# Mutating a nanobody against a bacterial GIY-YIG nuclease family protein

Target, a GIY-YIG nuclease family protein: MARRFVGLTDDPARREQDHNNPKDWKQRTFATEDEARRWMKELLEDPEFETGAGDRGWRYGYTYTIRPWTRE

Starting nanobody (the binder), numbered sequentially rather than by an antibody scheme: QVQLQESGGGLVQAGGSLRLSCAAAGRTDDILLMGWFRQAPGKEREFVGTMGWTTGTTYYADSVKGRFIISRDNAKNTVYLQMNSLKPEDTAVYYCAARVLSRVSGSGYGYWGQGTQVTVSS

Structure prediction before any mutation:
């Protein structure tokens, strides 16, 4: 069972709210879309991570711990 | 799109070993990882282990750590589960599964084999 979420966005503040304000939000930036998508794909090769339907954008990658109150 | 076929199951005495194979065919480019799961009679399907398709990184359930080893042959698109020091509680139908990334639904195990029976006698 996955315990962590990974995603990409151009608007991390809004996206954090979309996920119902996880407590352990972490983010980074990318220079290119290819870099961002490779980063996310490699995390998803770890069964602890999952993702959902994507957001618009790729300039920020983020992770958080899935909790009963978070929205995926 | 991805077809998976397990093989290598059978009857073995406790303490023995078996190697399961999972052959993948079709659009293997979309695979994120290959996983092994098992289901014993009257129990829910449980996670056994996974291997990342490009990273090669393996992850195991605590109940099999140190006894089971996942490996692969890139030339054949085949993942193996080497099961050592087998116990009667390892008796189950073993399934391989592929996690793929879908732009609509995200990540999940979308493709499953039909299963291979492993029976460990005491």
């Amino acid at each position: 069972m996955a315990r962590r979420f990974v995603g990409l966005t151009d608007d991390p503040a809004r996206r954090e709210q979309d996920h119902n304000n996880p407590k352990d939000w972490k983010q980074r930036t990318f220079a290119t879309e290819d870099e961002a998508r490779r980063w996310m794909k490699e995390l998803l090769e770890d069964p602890e991570f999952e993702t959902g339907a994507g957001d618009r954008g790729w300039r920020y990658g983020y992770t958080y711990t899935i909790r009963p109150w978070t929205r995926e | 799109q991805v077809q998976l076929q397990e093989s290598g199951g059978g009857l073995v005495q406790a303490g023995g070993s078996l190697r399961l194979s999972c052959a993948a065919a079709g659009r293997t480019d979309d695979i994120l990882l290959m996983g092994w799961f098992r289901q014993a009679p009257g129990k829910e399907r449980e996670f056994v282990g996974t291997m990342g398709w490009t990273t090669g990184t393996t992850y195991y359930a605590d109940s099999v750590k140190g006894r089971f080893i996942i490996s692969r042959d890139n030339a054949k698109n085949t993942v193996y589960l080497q099961m050592n020091s087998l116990k009667p509680e390892d008796t189950a139908v073993y399934y391989c599964a592929a996690r793929v990334l879908s732009r609509v639904s995200g990540s999940g195990y979308g493709y499953w084999g039909q299963g291979t029976q492993v029976t460990v006698s005491s």

All structures and binding effects described here, however plausible, were computed rather than measured.

## 1. Variant L33S/L101I

With L33S/L101I, the binder's predicted association with the target improved greatly. In CDR1, Leu33 had rested against the target's Glu45 and Pro47, whereas the smaller serine only grazed Glu45. In CDR3, Leu101 had made no lasting contact, but isoleucine settled against the target's Leu44. The binder's Thr54 also gained a hydrogen bond to the target's Lys41, while Thr55 lost its packing against Glu45.

The new hydrophobic contact and reduced bulk beside a charged residue may both have helped, though their effects could not be separated. This variant became the baseline, the design on which further mutations were made.

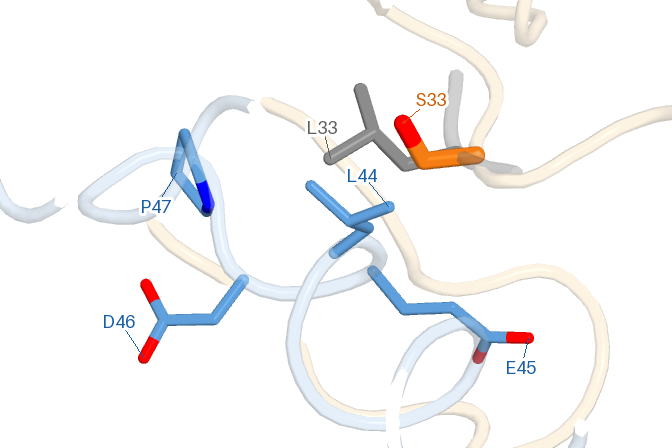
L33S near the target's Glu45 and Pro47, with the old side chain in gray, the new one in orange and target residues in blue. Here and below, any dashes link polar atoms that lie close in one sampled model; the text counts only contacts that most of the models share.

## 2. Variant T55V

Once the binder carried T55V, its complex with the target was predicted to form less readily. Thr55 in CDR2 had hydrogen-bonded to the target's Glu45 through both backbone and side chain. Valine, similar in shape but lacking the hydroxyl, kept the backbone bond and lay against the target's Glu42 and Glu45.

The binder also lost the bonds from Trp53 to Glu45 and from Thr54 to Lys41, although its Asp29 gained a backbone bond to Lys41. This acidic patch apparently preferred a hydrogen-bond donor to extra nonpolar contact. The baseline was kept.

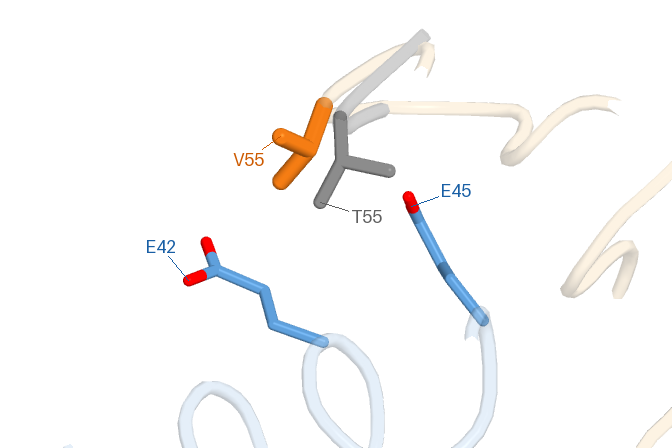
T55V beside the target's Glu42 and Glu45.

## 3. Variant G106A/G108R

The G106A/G108R variant's modelled engagement with the target faded sharply. In CDR3, Gly106 had brushed the target's Thr51, Gly52 and Ala53, while alanine brushed only Thr51. Arg108 reached the backbone of the target's Pro47 with a hydrogen bond that glycine had not made.

However, the binder's Ser107 lost its hydrogen bonds to the Thr51 backbone, and Ile101 left the target's Leu44. Replacing either flexible glycine could have reshaped CDR3, at a cost the new bond did not repay. The baseline stood.

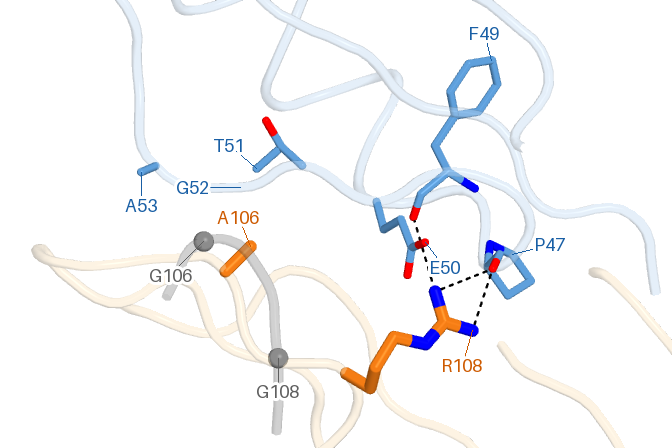
G106A/G108R alongside the target's Pro47, Thr51, Gly52 and Ala53.

## 4. Variant T54Y/T55A

As for T54Y/T55A, it was predicted to bind the target far worse. Both CDR2 residues kept their backbone bonds to the target's Glu45 but lost their side-chain bonds to it. Position 54 also lost its bond to the target's Lys41, and position 55 its contact with Glu42. Alanine has no hydroxyl, and tyrosine probably held its own too far out.

In CDR3, Ile101 moved from the target's Leu44 to Thr51, and Arg103 gained a backbone bond to the target's Gly54 while approaching the like-charged Arg37. Neither mutation was kept.

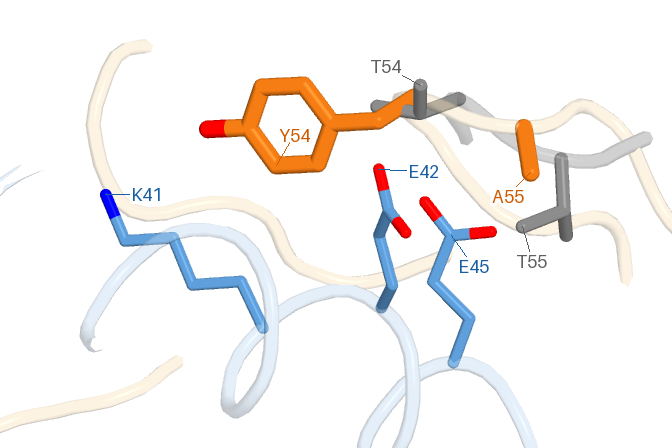
T54Y/T55A facing the target's Lys41, Glu42 and Glu45.

## 5. Variant R103P

With R103P, the computed association with the target seemed to hold. Arg103 in CDR3 had only skimmed the target's Ala53, and proline did the same. Removing a positive charge and stiffening the backbone presumably mattered little because this residue contributed little in that pose. With no clear gain, the baseline retained arginine.

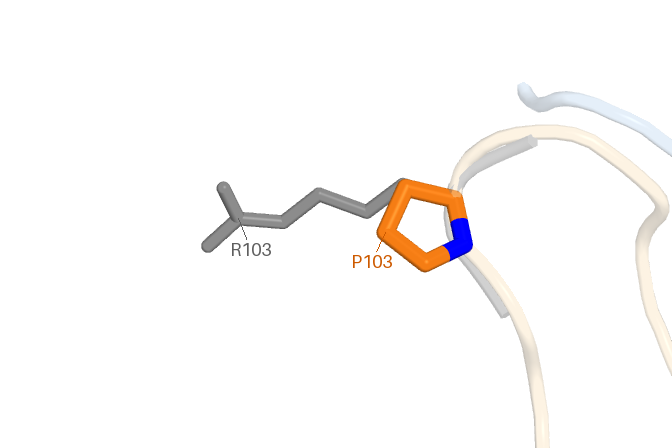
R103P, with no target residue near enough to be drawn.

## 6. Variant G52V/T54K

When the binder underwent G52V/T54K, the complex was expected to form much less readily. In the baseline CDR2, Gly52 had lightly touched the target's Glu45, and Thr54 had hydrogen-bonded to Lys41 and Glu45. The variant could not be placed reliably on the target, so its contacts were unknown.

Valine may have crowded the loop around Glu45, and lysine replaced a short hydroxyl side chain with a long, positive one near Lys41. Either could have been responsible, and both were discarded.

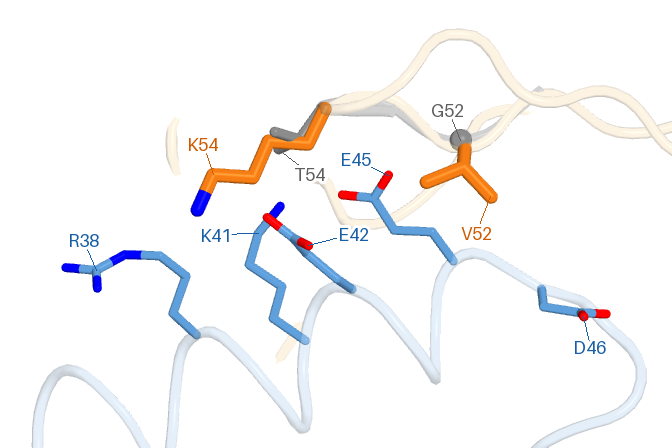
G52V/T54K laid onto the earlier design's pose, near the target's Lys41, Glu42 and Glu45.

## 7. Variant L32V/S33I

The L32V/S33I variant's predicted engagement with the target fell steeply. In CDR1, Val32 kept leucine's contacts with the target's Lys41 and Leu44 and added Glu45. Ile33 pressed against the target's Glu45 and Pro47, much as the original leucine had.

The binder's Thr55 and Ile101 gained packing too, but Thr50 lost its contact with the target's Pro47, Tyr59 its packing against Asp46, and Thr54 its bond to Lys41. Bulk at position 33 may have displaced CDR2, although Val32 could have shared the blame. The baseline was unchanged.

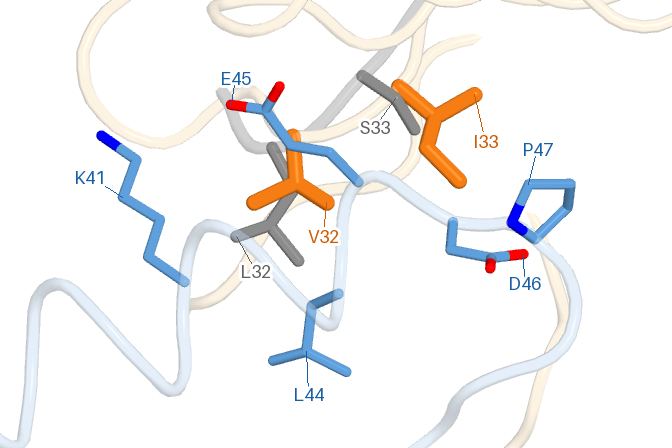
L32V/S33I against the target's Lys41, Leu44, Glu45 and Pro47.

## 8. Variant G106E

For G106E, the prediction was much poorer binding. Glutamate lost glycine's light contact with the target's Thr51 to Ala53 and found no stable partner. The binder's Val104 came to rest on Thr51, but the Ser107 bonds to that residue disappeared, as did the Ile101 contact with the target's Leu44.

The same losses had followed G106A/G108R, and here a change at position 106 alone produced them. CDR3 probably needed glycine's small size or backbone freedom, and the baseline kept it.

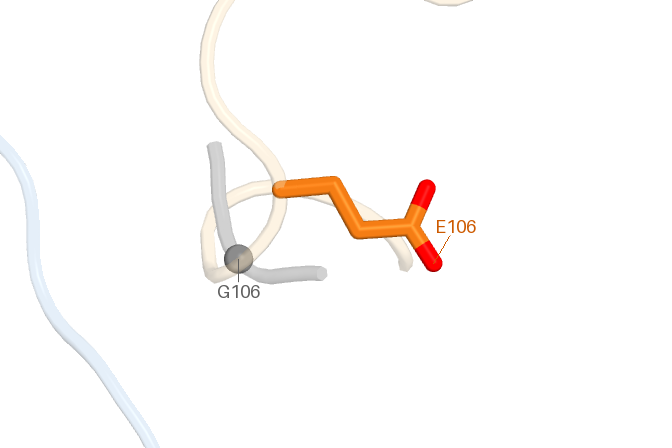
G106E, with the old binder laid onto the new pose and no target residue close enough to show.

## 9. Variant G52R

With G52R, the modelled association with the target deteriorated severely. Arginine might look like a good partner for the target's Glu45, which the binder's Gly52 had just touched, yet no dependable bound arrangement emerged. As with valine, the likely obstacle was fitting a side chain into a tight part of CDR2, whatever its charge. The mutation was dropped.

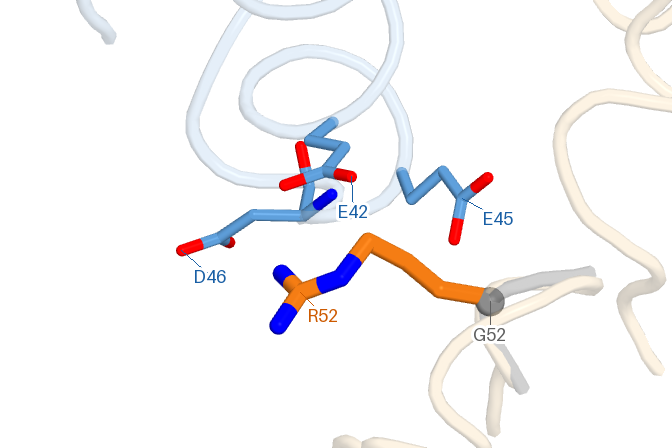
G52R laid onto the earlier design's pose, by the target's Glu42, Glu45 and Asp46.

## 10. Variant T54K/G106P

With the binder carrying T54K/G106P, the complex was predicted to form far less readily. Lys54 kept the backbone bond to the target's Glu45 but lost threonine's side-chain bonds to Lys41 and Glu45. Pro106 only grazed the target's Arg3 and Glu50, and the binder again lost its Ser107 bonds to Thr51 and its Ile101 contact with Leu44.

Gains elsewhere, including the binder's framework Phe47 against the target's Pro47 and an Arg99 bond to the Asp46 backbone, did not compensate. With both loops disturbed, neither mutation could be singled out, and the baseline remained.

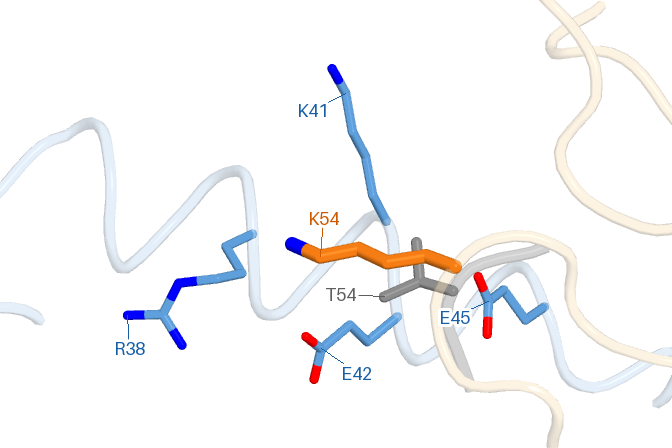
T54K among the target's Arg38, Lys41, Glu42 and Glu45.

## 11. Variant G106P

The G106P variant's engagement with the target was computed to weaken greatly. Unlike glycine, proline made no persistent target contact, and the binder's Ser107 and Ile101 again released the target's Thr51 and Leu44. Proline therefore did not need T54K to cause a large loss. Since small, charged and rigid replacements had all disrupted the same contacts, loop shape seemed the best explanation. Gly106 stayed in the baseline.

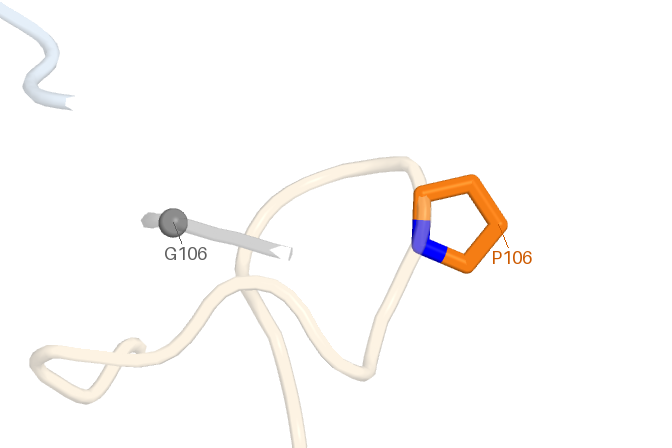
G106P, with the old binder laid onto the new pose and no target residue within drawing range.

## 12. Variant Y59E

Turning to Y59E, it was expected to bind the target far worse. Tyr59 in CDR2 had laid its ring against the target's Asp46 and Pro47 and hydrogen-bonded to Asp46. With glutamate, the binder's position on the target became uncertain. The mutation removed a broad packing surface and would have put a negative charge beside Asp46, either of which might explain the result. It was not carried forward.

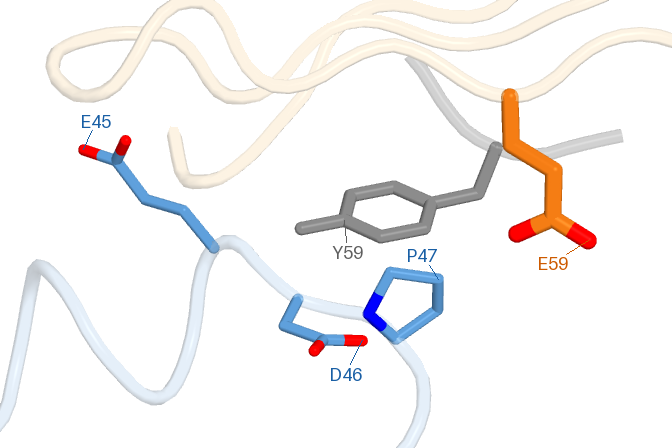
Y59E next to the target's Glu45, Asp46 and Pro47.

## 13. Variant Y59F

With Y59F, the predicted association with the target stayed about level. Phenylalanine lost the hydrogen bond to the target's Asp46 but preserved the ring's contact with Asp46 and Pro47. Set beside Y59E, this suggested that the aromatic ring did the useful work and the hydroxyl was dispensable. The baseline kept tyrosine.

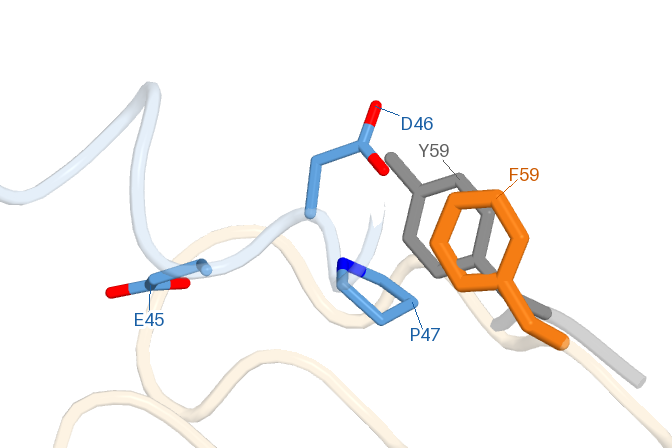
Y59F beside the target's Asp46 and Pro47.

## 14. Variant W53E

After the binder underwent W53E, its complex with the target was predicted to form more readily. Tryptophan and glutamate at this CDR2 position both bonded to the target's Glu45 through the backbone, so the direct contacts did not explain the gain.

Elsewhere, the binder's Arg103 formed a salt bridge with the target's Glu33, Ile101 added contact with Thr51, and Asp29 made a backbone bond to Lys41, while Thr54 lost its bond to Lys41. Shedding the bulky ring may have let the binder settle differently. This variant became the new baseline.

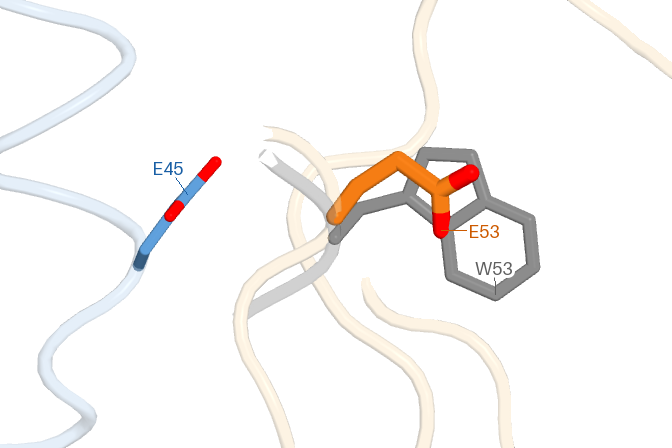
W53E near the target's Glu45.

## 15. Variant G52S

The G52S variant's expected engagement with the target dropped sharply. Even serine, in place of the glycine bordering the target's Glu45, left the binder without a credible docked position. Together with valine and arginine, this suggested that CDR2 had no room for a side chain here, or needed a backbone conformation favored by glycine. The W53E baseline was retained.

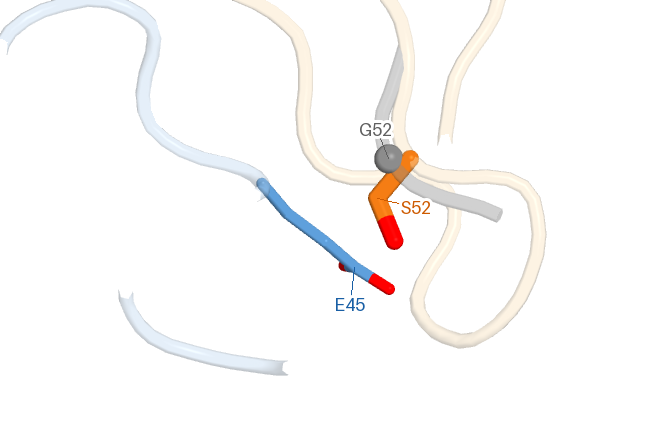
G52S laid onto the earlier design's pose, next to the target's Glu45.

## 16. Variant E53Q/Y59R

In the case of E53Q/Y59R, predicted binding was far worse. Gln53 preserved the backbone bond to the target's Glu45. Arg59 still touched the target's Pro47 and traded tyrosine's packing against Asp46 for salt bridges with Asp46 and Glu48.

Meanwhile, the binder lost the Asp29 bond to Lys41 and the Arg103 salt bridge with Glu33, both of which had arrived with W53E. Losing the charge at position 53, the ring at position 59, or both may have outweighed the new ion pairs. Neither mutation was adopted.

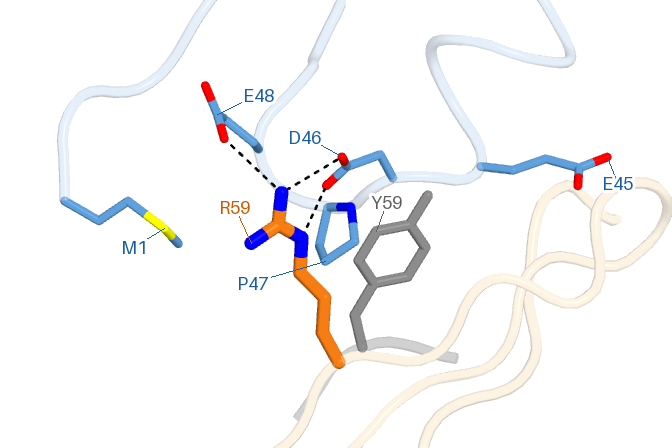
Y59R near the target's Asp46, Pro47 and Glu48.

## 17. Variant D29N/S107F

With D29N/S107F, the modelled association with the target deteriorated greatly. In CDR1, Asn29 lost aspartate's backbone bond to the target's Lys41. In CDR3, Phe107 lay against the target's Leu44, Glu50 and Thr51 but gave up serine's hydrogen bonds to the Thr51 backbone.

The binder's Ile101 lost both Leu44 and Thr51, perhaps displaced by the ring. The Arg103 salt bridge also vanished, although Arg99 gained a bond to the target's Asp46 backbone. The two mutations' effects were not separated, and the baseline stood.

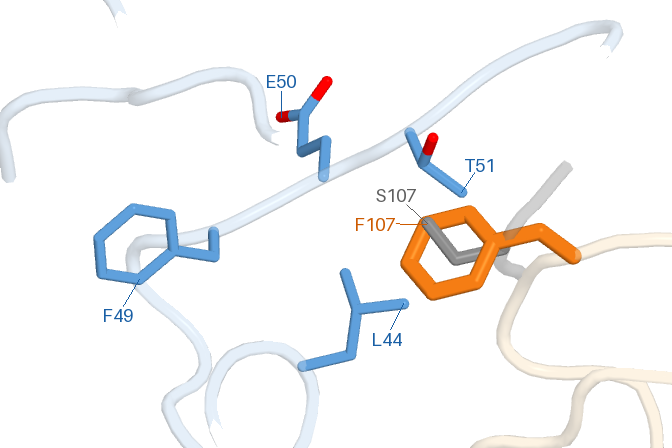
S107F against the target's Leu44, Glu50 and Thr51.

## The resulting design and what the target wants

The best design carried L33S/W53E/L101I. It was predicted to bind far better than the starting nanobody, with a confidently modelled interface.

Final sequence: QVQLQESGGGLVQAGGSLRLSCAAAGRTDDILSMGWFRQAPGKEREFVGTMGETTGTTYYADSVKGRFIISRDNAKNTVYLQMNSLKPEDTAVYYCAARVISRVSGSGYGYWGQGTQVTVSS

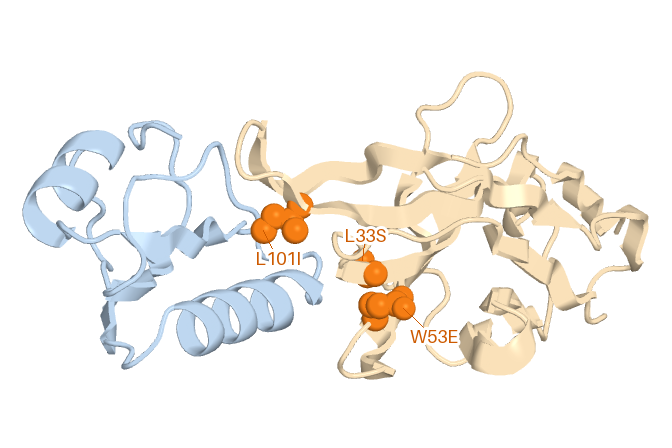
The whole final complex, with the target in pale blue, the binder in pale orange and side chains that differ from the start as orange spheres.

The predictions favored a binder that gripped the end of a target helix and the loop following it. In CDR2, that meant backbone bonds to the target's Glu45 from positions 53 to 55, with short hydroxyl side chains at 54 and 55. Glutamate was preferred to tryptophan at 53. An aromatic ring at 59 covered the target's Asp46 and Pro47, with the binder's Phe47 and Thr50 also meeting Pro47.

The binder's hydrophobic Leu32 and Ile101 flanked the target's Leu44, and the best designs had a small residue at 33. The binder's Asp29 bonded to the target's Lys41, Arg99 to the backbone of Leu44 and Phe49, and the compact Ser107 to the backbone of Thr51. Its Arg103 paired with the target's Glu33, though that position had tolerated proline before the salt bridge formed.

The predictions disfavored every tested replacement of the binder's Gly52 or Gly106, along with variants that removed the threonine hydroxyls or put a charge in place of the ring at 59. Extra packing or new salt bridges were generally a poor trade when the established CDR2 and CDR3 contacts were lost.